Mutating a nanobody against a FeoA-like domain

A methionine, its side chain long, flexible and oily, lies on a strand at the site explored here. The target is the ferrous iron transporter FeoA-like domain-containing protein from Methanocorpusculum, and the binder is a nanobody. All structures and outcomes come from computation, and no experiment confirms them.

Target: MQNASVRLCDIPAGRSASVLGFIDGTNFGFRSRLLELGLTRGCRVRVTGCAPLGDPMMISVRGCQLAIRKDDAADICVAAV

Starting binder: EVQLVESGGGLVQAGDSLRLSCTASGRTSSIAAMAWFRQAPGKEREFVSVIFLDSGLTDYADSVRGRFSISADSAKNTVYLQMNSLKPEDTAVYYCAVILRGSGYIINRPEGYDHWGQGTQVTVSS

Computed backbone of the complex, before any changes:
């Protein structure tokens, strides 16, 4: 399918993206927790900050503030908004 | 297992400052972040601030941003909350909490935290 999509780890702080899905082989526990919070296809996420070296990164999803590792954010396919 | 001890609570007047501290002991090498929550009577425990020990990354609830400042002495596994310009609505029991290292963290909800202190009372009179 189309390769124009980016990964959540590539979205700069202050910007938003829409979730397209998760790639195969993702961390089951973390993925399940995010899905329970509504991080599903079409969900808007905003990158709210990151450490100086970019890890971890901070995101906002449906009122929840999350900190995730860049490696985990790389498993989330998004469309830039 | 991690144990957390808060200190620094008390009775102050509106406009005053207060500094809370929380020291972690036990298996502290696994701690990723330390945070403060607060609970006013009849209300849910709410997020105040968090600091990630390795990176220094911080975040604040909107209601305290600009007035409260979180800092840490990671060598002592101690987190501090400097509370300036206190208001009566800041009256609450303040809880220290920690998140252990993992793949991802939920920061602004109590469900994201692995260990909790017993709390210290802060009362702000007008």
């Amino acid at each position: 399918m189309q390769n124009a999509s980016v990964r959540l780890c590539d979205i700069p702080a202050g910007r938003s993206a829409s979730v397209l899905g998760f790639i195969d082989g993702t961390n089951f526990g973390f993925r399940s927790r995010l899905l329970e919070l509504g991080l599903t296809r079409g969900c808007r996420v905003r990158v709210t900050g990151c450490a100086p070296l970019g890890d971890p990164m901070m995101i906002s999803v449906r009122g929840c503030q999350l900190a995730i590792r860049k490696d985990d954010a790389a498993d989330i396919c998004v469309a830039a908004v | 297992e991690v144990q957390l001890v808060e200190s620094g609570g008390g009775l102050v007047q509106a406009g005053d400052s207060l500094r809370l501290s929380c020291t972690a002991s036990g298996r502290t090498s696994s701690i990723a972040a330390m945070a403060w929550f607060r609970q006013a009577p009849g209300k849910e425990r709410e997020f105040v601030s968090v600091i990630f020990l390795d990176s220094g990354l911080t975040d604040y609830a909107d209601s305290v941003r600009g007035r409260f400042s979180i800092s840490a002495d990671s060598a002592k596994n101690t987190v501090y909350l400097q509370m300036n310009s206190l208001k009566p609505e800041d009256t609450a029991v303040y809880y220290c909490a920690v998140i252990l290292r993992g793949s991802g963290y939920i920061i602004n909800r109590p469900e994201g935290y692995d260990h909790w202190g017993q709390g210290t009372q802060v009362t702000v009179s007008s």

Numbering is sequential along each chain, not by an antibody scheme. Each trial mutates the reference, the best binder so far. The starting binder has no reliably predicted pose.

Problem: Good or bad for binding: p.Asn108Tyr, in the binder's CDR3 loop?

Solution: Bad, as predicted. A large aromatic ring replaces a small amide, but neither version docks convincingly, so contacts cannot explain the decline.

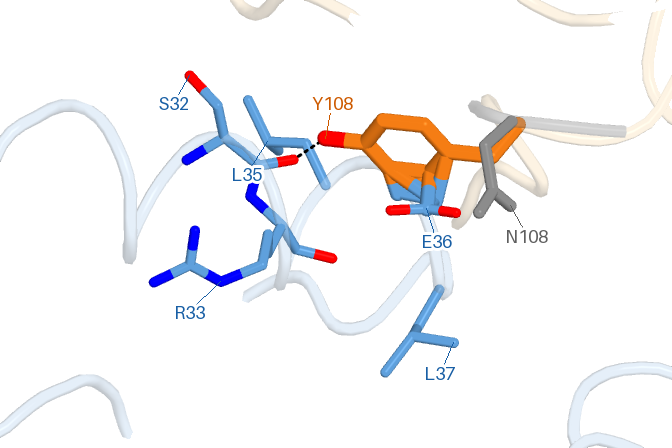
The p.Asn108Tyr site near target Arg33, Glu36 and Leu37, with the old binder laid onto the new pose (old side chain gray, new orange, target blue). Each close-up shows one of several predicted models, with close polar atoms joined by dashes; only those that persist from model to model count as bonds in the text.

Problem: If the binder carried p.Asp59Phe in CDR2 and p.Asn108Ala, would binding get stronger?

Solution: No, it is predicted to weaken instead. Two polar side chains become nonpolar, the pose stays uncertain, and neither mutation can be blamed individually.

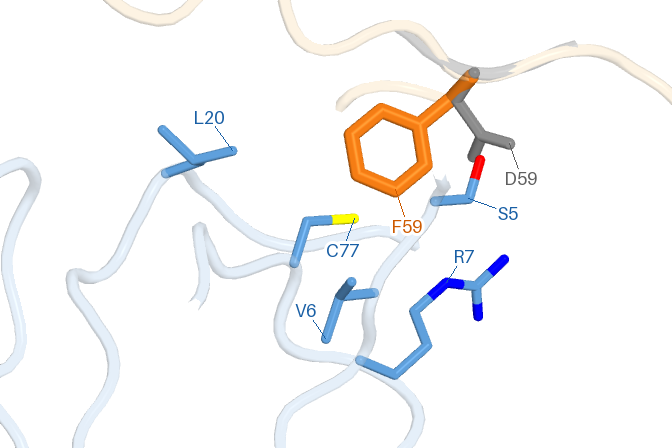
The p.Asp59Phe site near target Val6, Arg7 and Leu20, with the old binder laid onto the new pose.

Problem: Could you advise whether p.Ile107Phe, in CDR3, weakens or strengthens the grip?

Solution: It weakens the modelled grip. A branched side chain becomes a bulkier ring, with no dependable pose to show why that hurts.

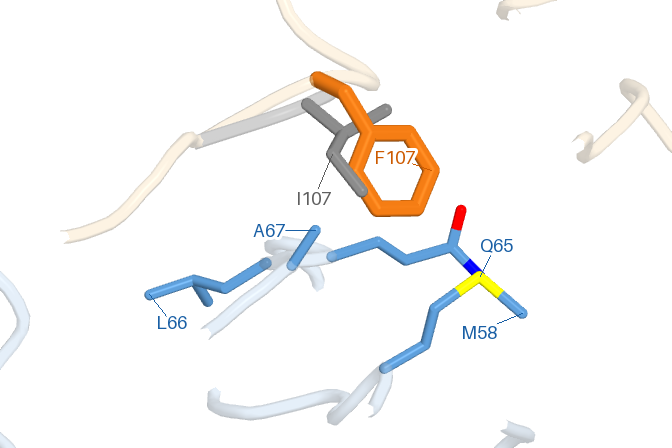
The p.Ile107Phe site with target Met58, Gln65 and Ala67.

Problem: Are p.Tyr105Thr and p.Ile106Gln, both in CDR3, good or bad together?

Solution: Bad for predicted binding. The loop gives up hydrophobic surface, which might matter, but its placement remains unresolved.

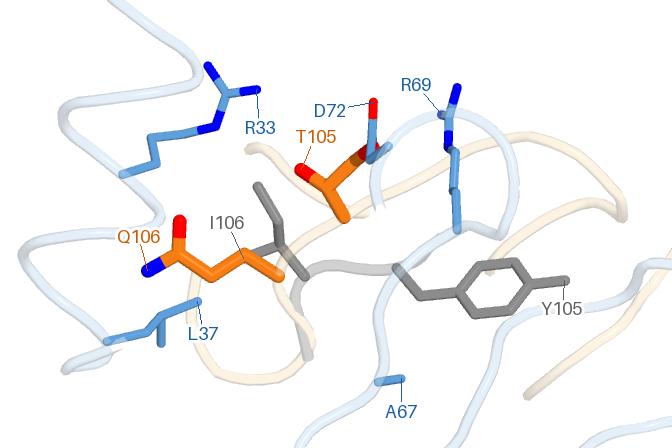
The p.Tyr105Thr and p.Ile106Gln sites near target Arg33, Leu37 and Ala67, with the old binder laid onto the new pose.

Problem: Would binding get stronger with p.Tyr105Leu alone?

Solution: No, it is expected to weaken. Leucine is hydrophobic but lacks tyrosine's ring and hydroxyl. There are still no trustworthy contacts to compare.

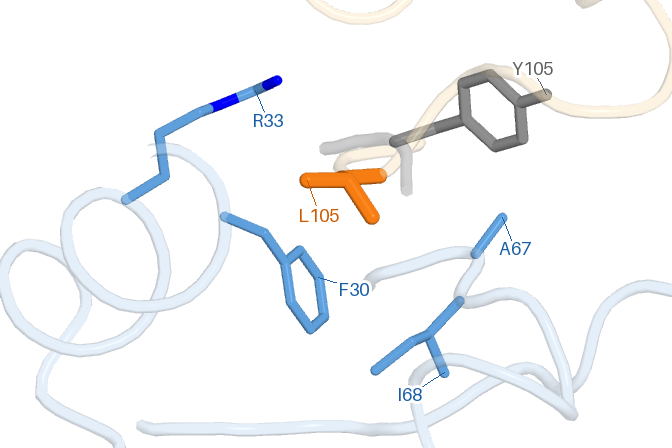
The p.Tyr105Leu site with target Phe30, Arg33 and Ala67.

Problem: Do p.Gly104Ser and p.Tyr105Phe weaken or strengthen the grip?

Solution: They weaken it, in the prediction. The ring stays, its hydroxyl goes, and the neighboring glycine gains a polar side chain. Without a settled pose, the cause is unclear. The starting binder remains the reference.

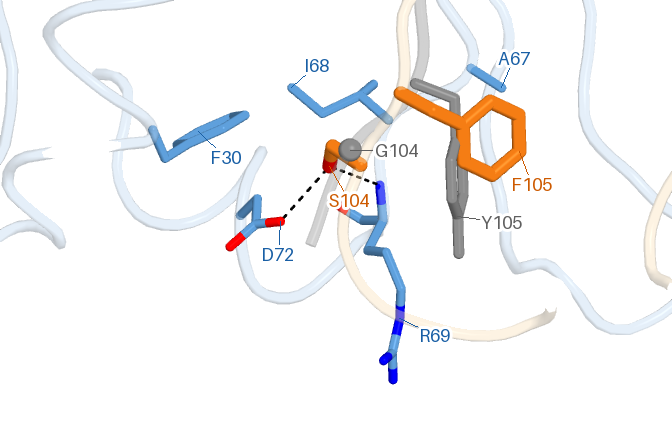
The p.Gly104Ser and p.Tyr105Phe sites with target Phe30, Ala67 and Ile68.

Problem: Good or bad for binding: p.Ser103Pro with p.Ile106Leu, in CDR3?

Solution: Good, as computed, and a confident pose emerges. Binder Pro103 rests against target Phe30, while binder Leu106 nestles among target Leu37, Cys64 and Leu66. Proline may stiffen the loop and leucine may fit this oily patch better, though their contributions cannot be separated. Both enter the reference.

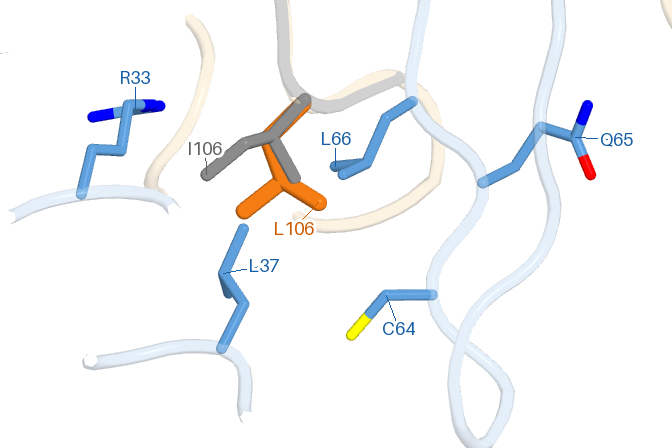
The p.Ile106Leu site with target Leu37, Cys64 and Leu66.

Problem: If CDR3 carried p.Pro103Leu and p.Gly112Glu, would binding get stronger?

Solution: No, predicted binding weakens, and the pose becomes uncertain. In the reference, Pro103 touches target Phe30, whereas Gly112 has no consistent target contact. Losing proline's rigidity or glycine's flexibility could each unsettle the loop.

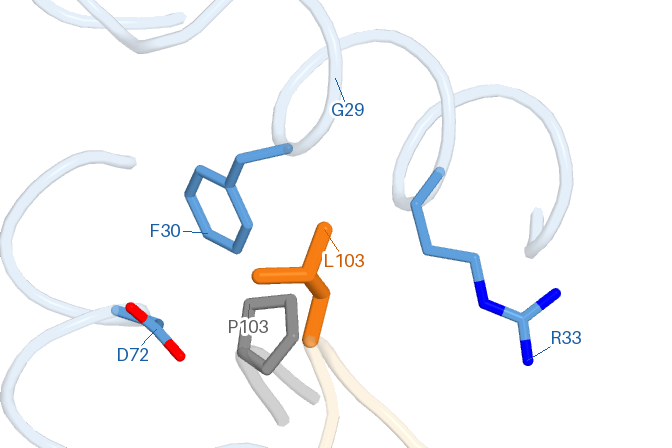
The p.Pro103Leu site with target Phe30, Arg33 and Asp72.

Problem: Does p.Ser55Glu, in CDR2, weaken or strengthen the grip?

Solution: It strengthens the predicted grip. Serine only grazes the target loop at Ala51, Pro52, Asp55 and Pro56. Glutamate lies against Pro56, while binder Leu57 loses its contact with that proline. The longer side chain may simply reach the loop better. The reference takes on Glu55.

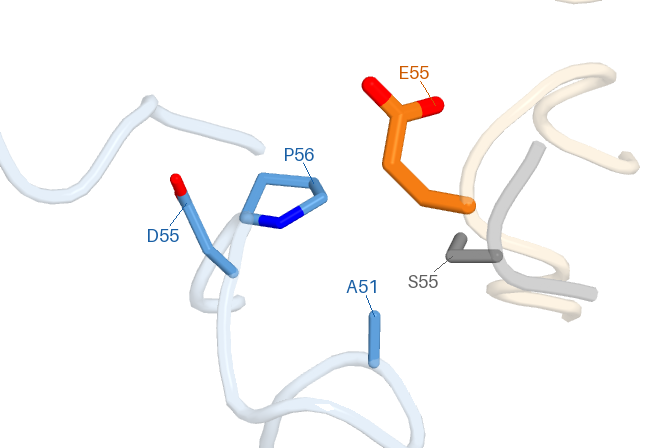
The p.Ser55Glu site with target Ala51, Asp55 and Pro56.

Problem: Is p.Ile107Val good or bad for binding?

Solution: Neither, as modelled. Valine, one carbon shorter, loses isoleucine's contact with target Ala67 but keeps those with Met58 and Gln65, including the backbone hydrogen bond to Gln65. These apparently suffice. The reference keeps Ile107.

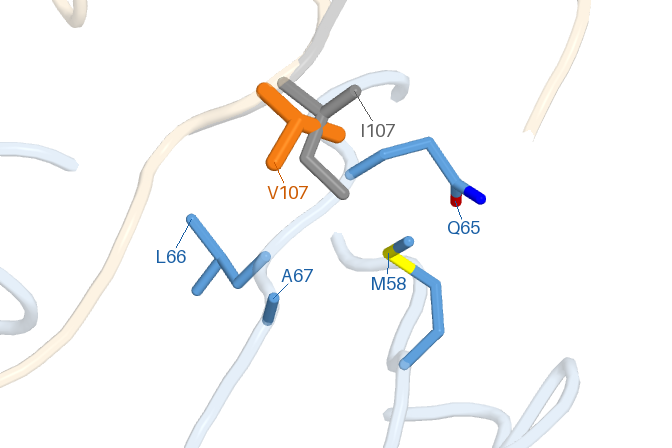
The p.Ile107Val site with target Met58, Gln65 and Ala67.

Problem: Would p.Leu106Gln with p.Asn108Trp make binding stronger?

Solution: No, it is predicted to weaken greatly, and no reliable pose survives. In the reference, Leu106 covers target Leu37, Cys64 and Leu66. Binder Asn108 lies against target Cys64 and Gln65 and hydrogen-bonds to the backbone of Gly63 and Gln65. Glutamine brings polarity to an oily patch and tryptophan replaces a compact bonding group, so either or both could be responsible.

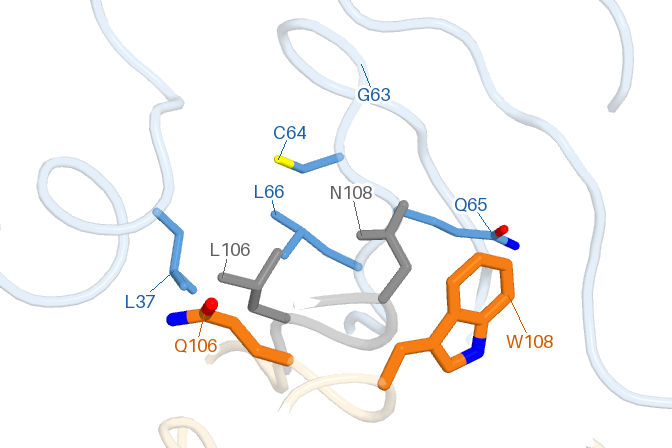
The p.Leu106Gln and p.Asn108Trp sites with target Leu37, Gly63, Cys64 and Gln65.

Problem: Could you say whether p.Phe52Tyr, in CDR2, weakens or strengthens the grip?

Solution: It sharply weakens the computed grip. Phenylalanine sits against target Ala67, and with tyrosine the docking becomes doubtful. Only a hydroxyl is added, which suggests a snug spot with no room or partner for a polar group.

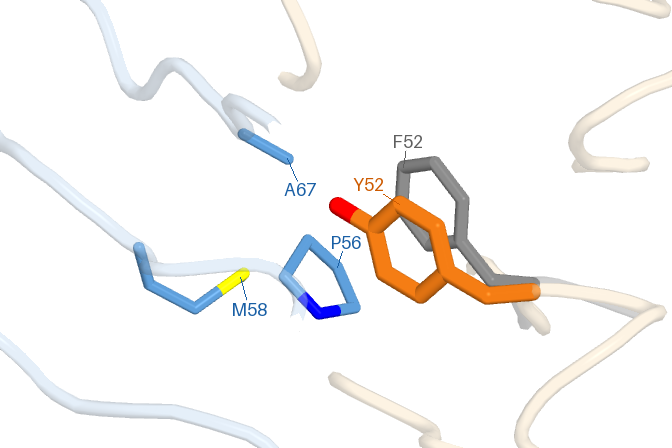
The p.Phe52Tyr site with target Pro56, Met58 and Ala67.

Problem: Good or bad for binding: p.Leu57Phe, in CDR2?

Solution: Bad, by prediction. Leucine touches target Cys50, Ala51 and Met58, but phenylalanine misses Cys50, and binder Asp59 also parts from Met58. A flat ring seems to fit here less well than a branched side chain.

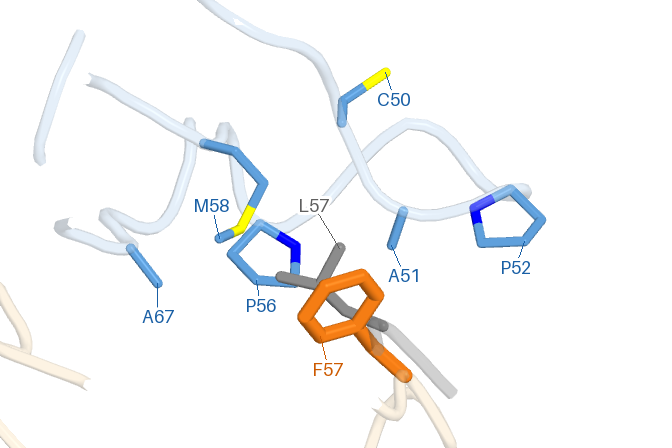
The p.Leu57Phe site with target Cys50, Ala51 and Met58.

Problem: If the binder carried p.Phe52Lys and p.Asn108Met, would binding get stronger?

Solution: No, expected binding falls steeply, and the pose is no longer credible. Lysine puts a charge where phenylalanine meets target Ala67, and methionine cannot mimic asparagine's hydrogen bonds to the target backbone. The result fits a dislike of polarity at binder position 52, without isolating it.

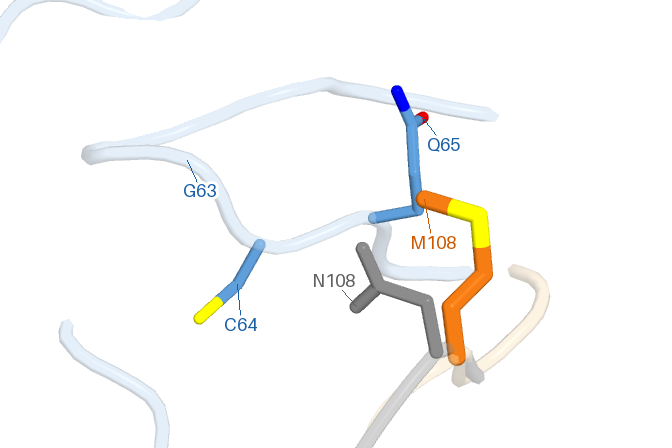
The p.Asn108Met site near target Gly63, Cys64 and Gln65, with the variant laid onto the earlier design's pose.

Problem: Do p.Gly56Gln and p.Asp59Asn, in CDR2, weaken or strengthen the grip?

Solution: They weaken the modelled grip. Binder Gly56 brushes target Pro52, whereas glutamine finds no lasting contact. Asparagine touches target Met58 just as aspartate does. Elsewhere, binder Leu57 regains target Pro56 and binder Pro103 loses target Arg33. These shifts offer no clear explanation.

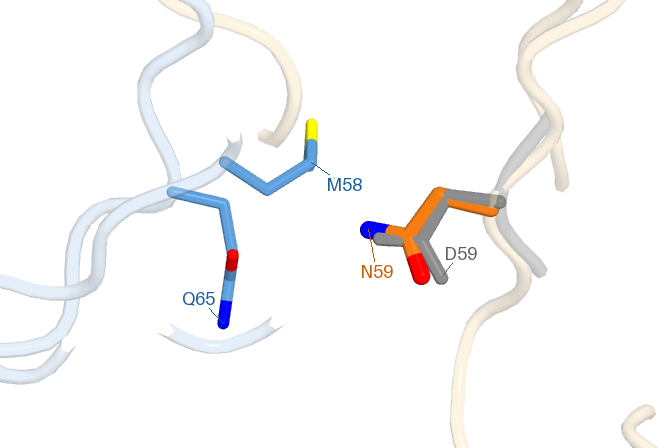
The p.Asp59Asn site with target Met58 and Gln65.

Problem: Is p.Gly104Val, in CDR3, good or bad for binding?

Solution: Very good, as predicted. Glycine only skims target Arg33, Leu34, Leu37 and Ala67. Valine presses against Arg33 and Leu34 on a helix and Leu66 and Ile68 on a strand, probably filling a hydrophobic hollow between them. Binder Arg109 also gains a hydrogen bond to the target's Gly63 backbone, while binder Pro103 loses Arg33. Val104 joins the reference.

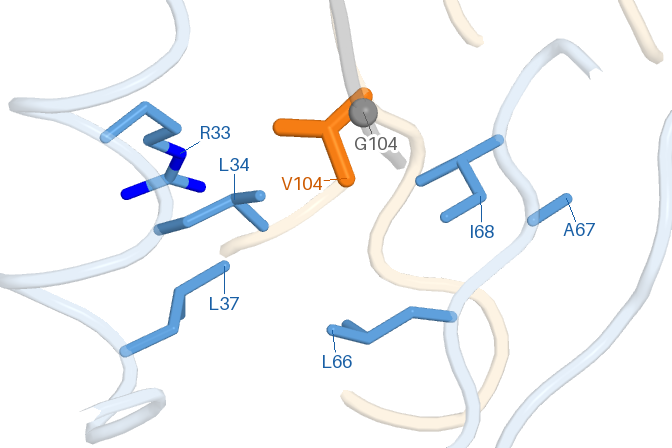
The p.Gly104Val site with target Arg33, Leu34, Leu66 and Ile68.

The best design overall carries p.Ser55Glu, p.Ser103Pro, p.Gly104Val and p.Ile106Leu. Its modelled interface is confident, and its predicted binding is far better than at the start.

Final binder: EVQLVESGGGLVQAGDSLRLSCTASGRTSSIAAMAWFRQAPGKEREFVSVIFLDEGLTDYADSVRGRFSISADSAKNTVYLQMNSLKPEDTAVYYCAVILRGPVYLINRPEGYDHWGQGTQVTVSS

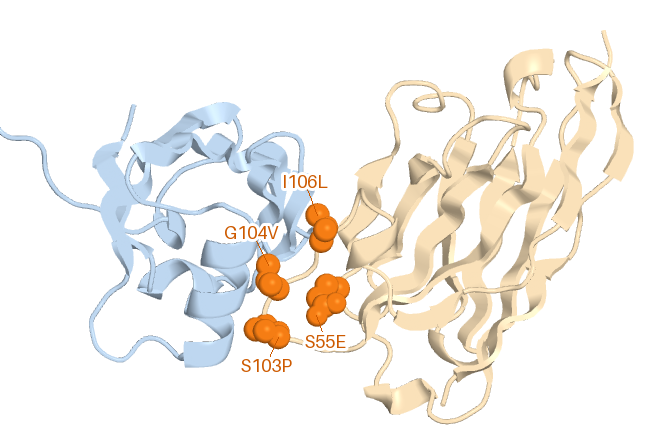
The final complex, target pale blue and binder pale orange, with side chains that differ from the start as orange spheres.

The predictions favor a CDR3 that runs along the target strand, with binder Tyr105 and Ile107 bonding backbone to backbone with target Ala67 and Gln65. Binder Asn108 and Arg109 add hydrogen bonds to the backbone at target Gly63. Nonpolar side chains supply the packing: Pro103 on target Phe30, Val104 between helix and strand, Leu106 on target Cys64 and Leu66, and isoleucine or valine at 107 on target Met58.

In CDR2, they favor Phe52 against target Ala67 and a branched Leu57 beside target Met58, which binder Asp59 also touches. Binder Glu55 meets target Pro56 and, in the final model, forms a salt bridge with target Arg69.

They disfavor a polar group at binder position 52, a ring at 57 and a bare glycine at 104. Replacing Pro103, Leu106 or Asn108 also looks risky, though that evidence comes from paired mutations or uncertain poses.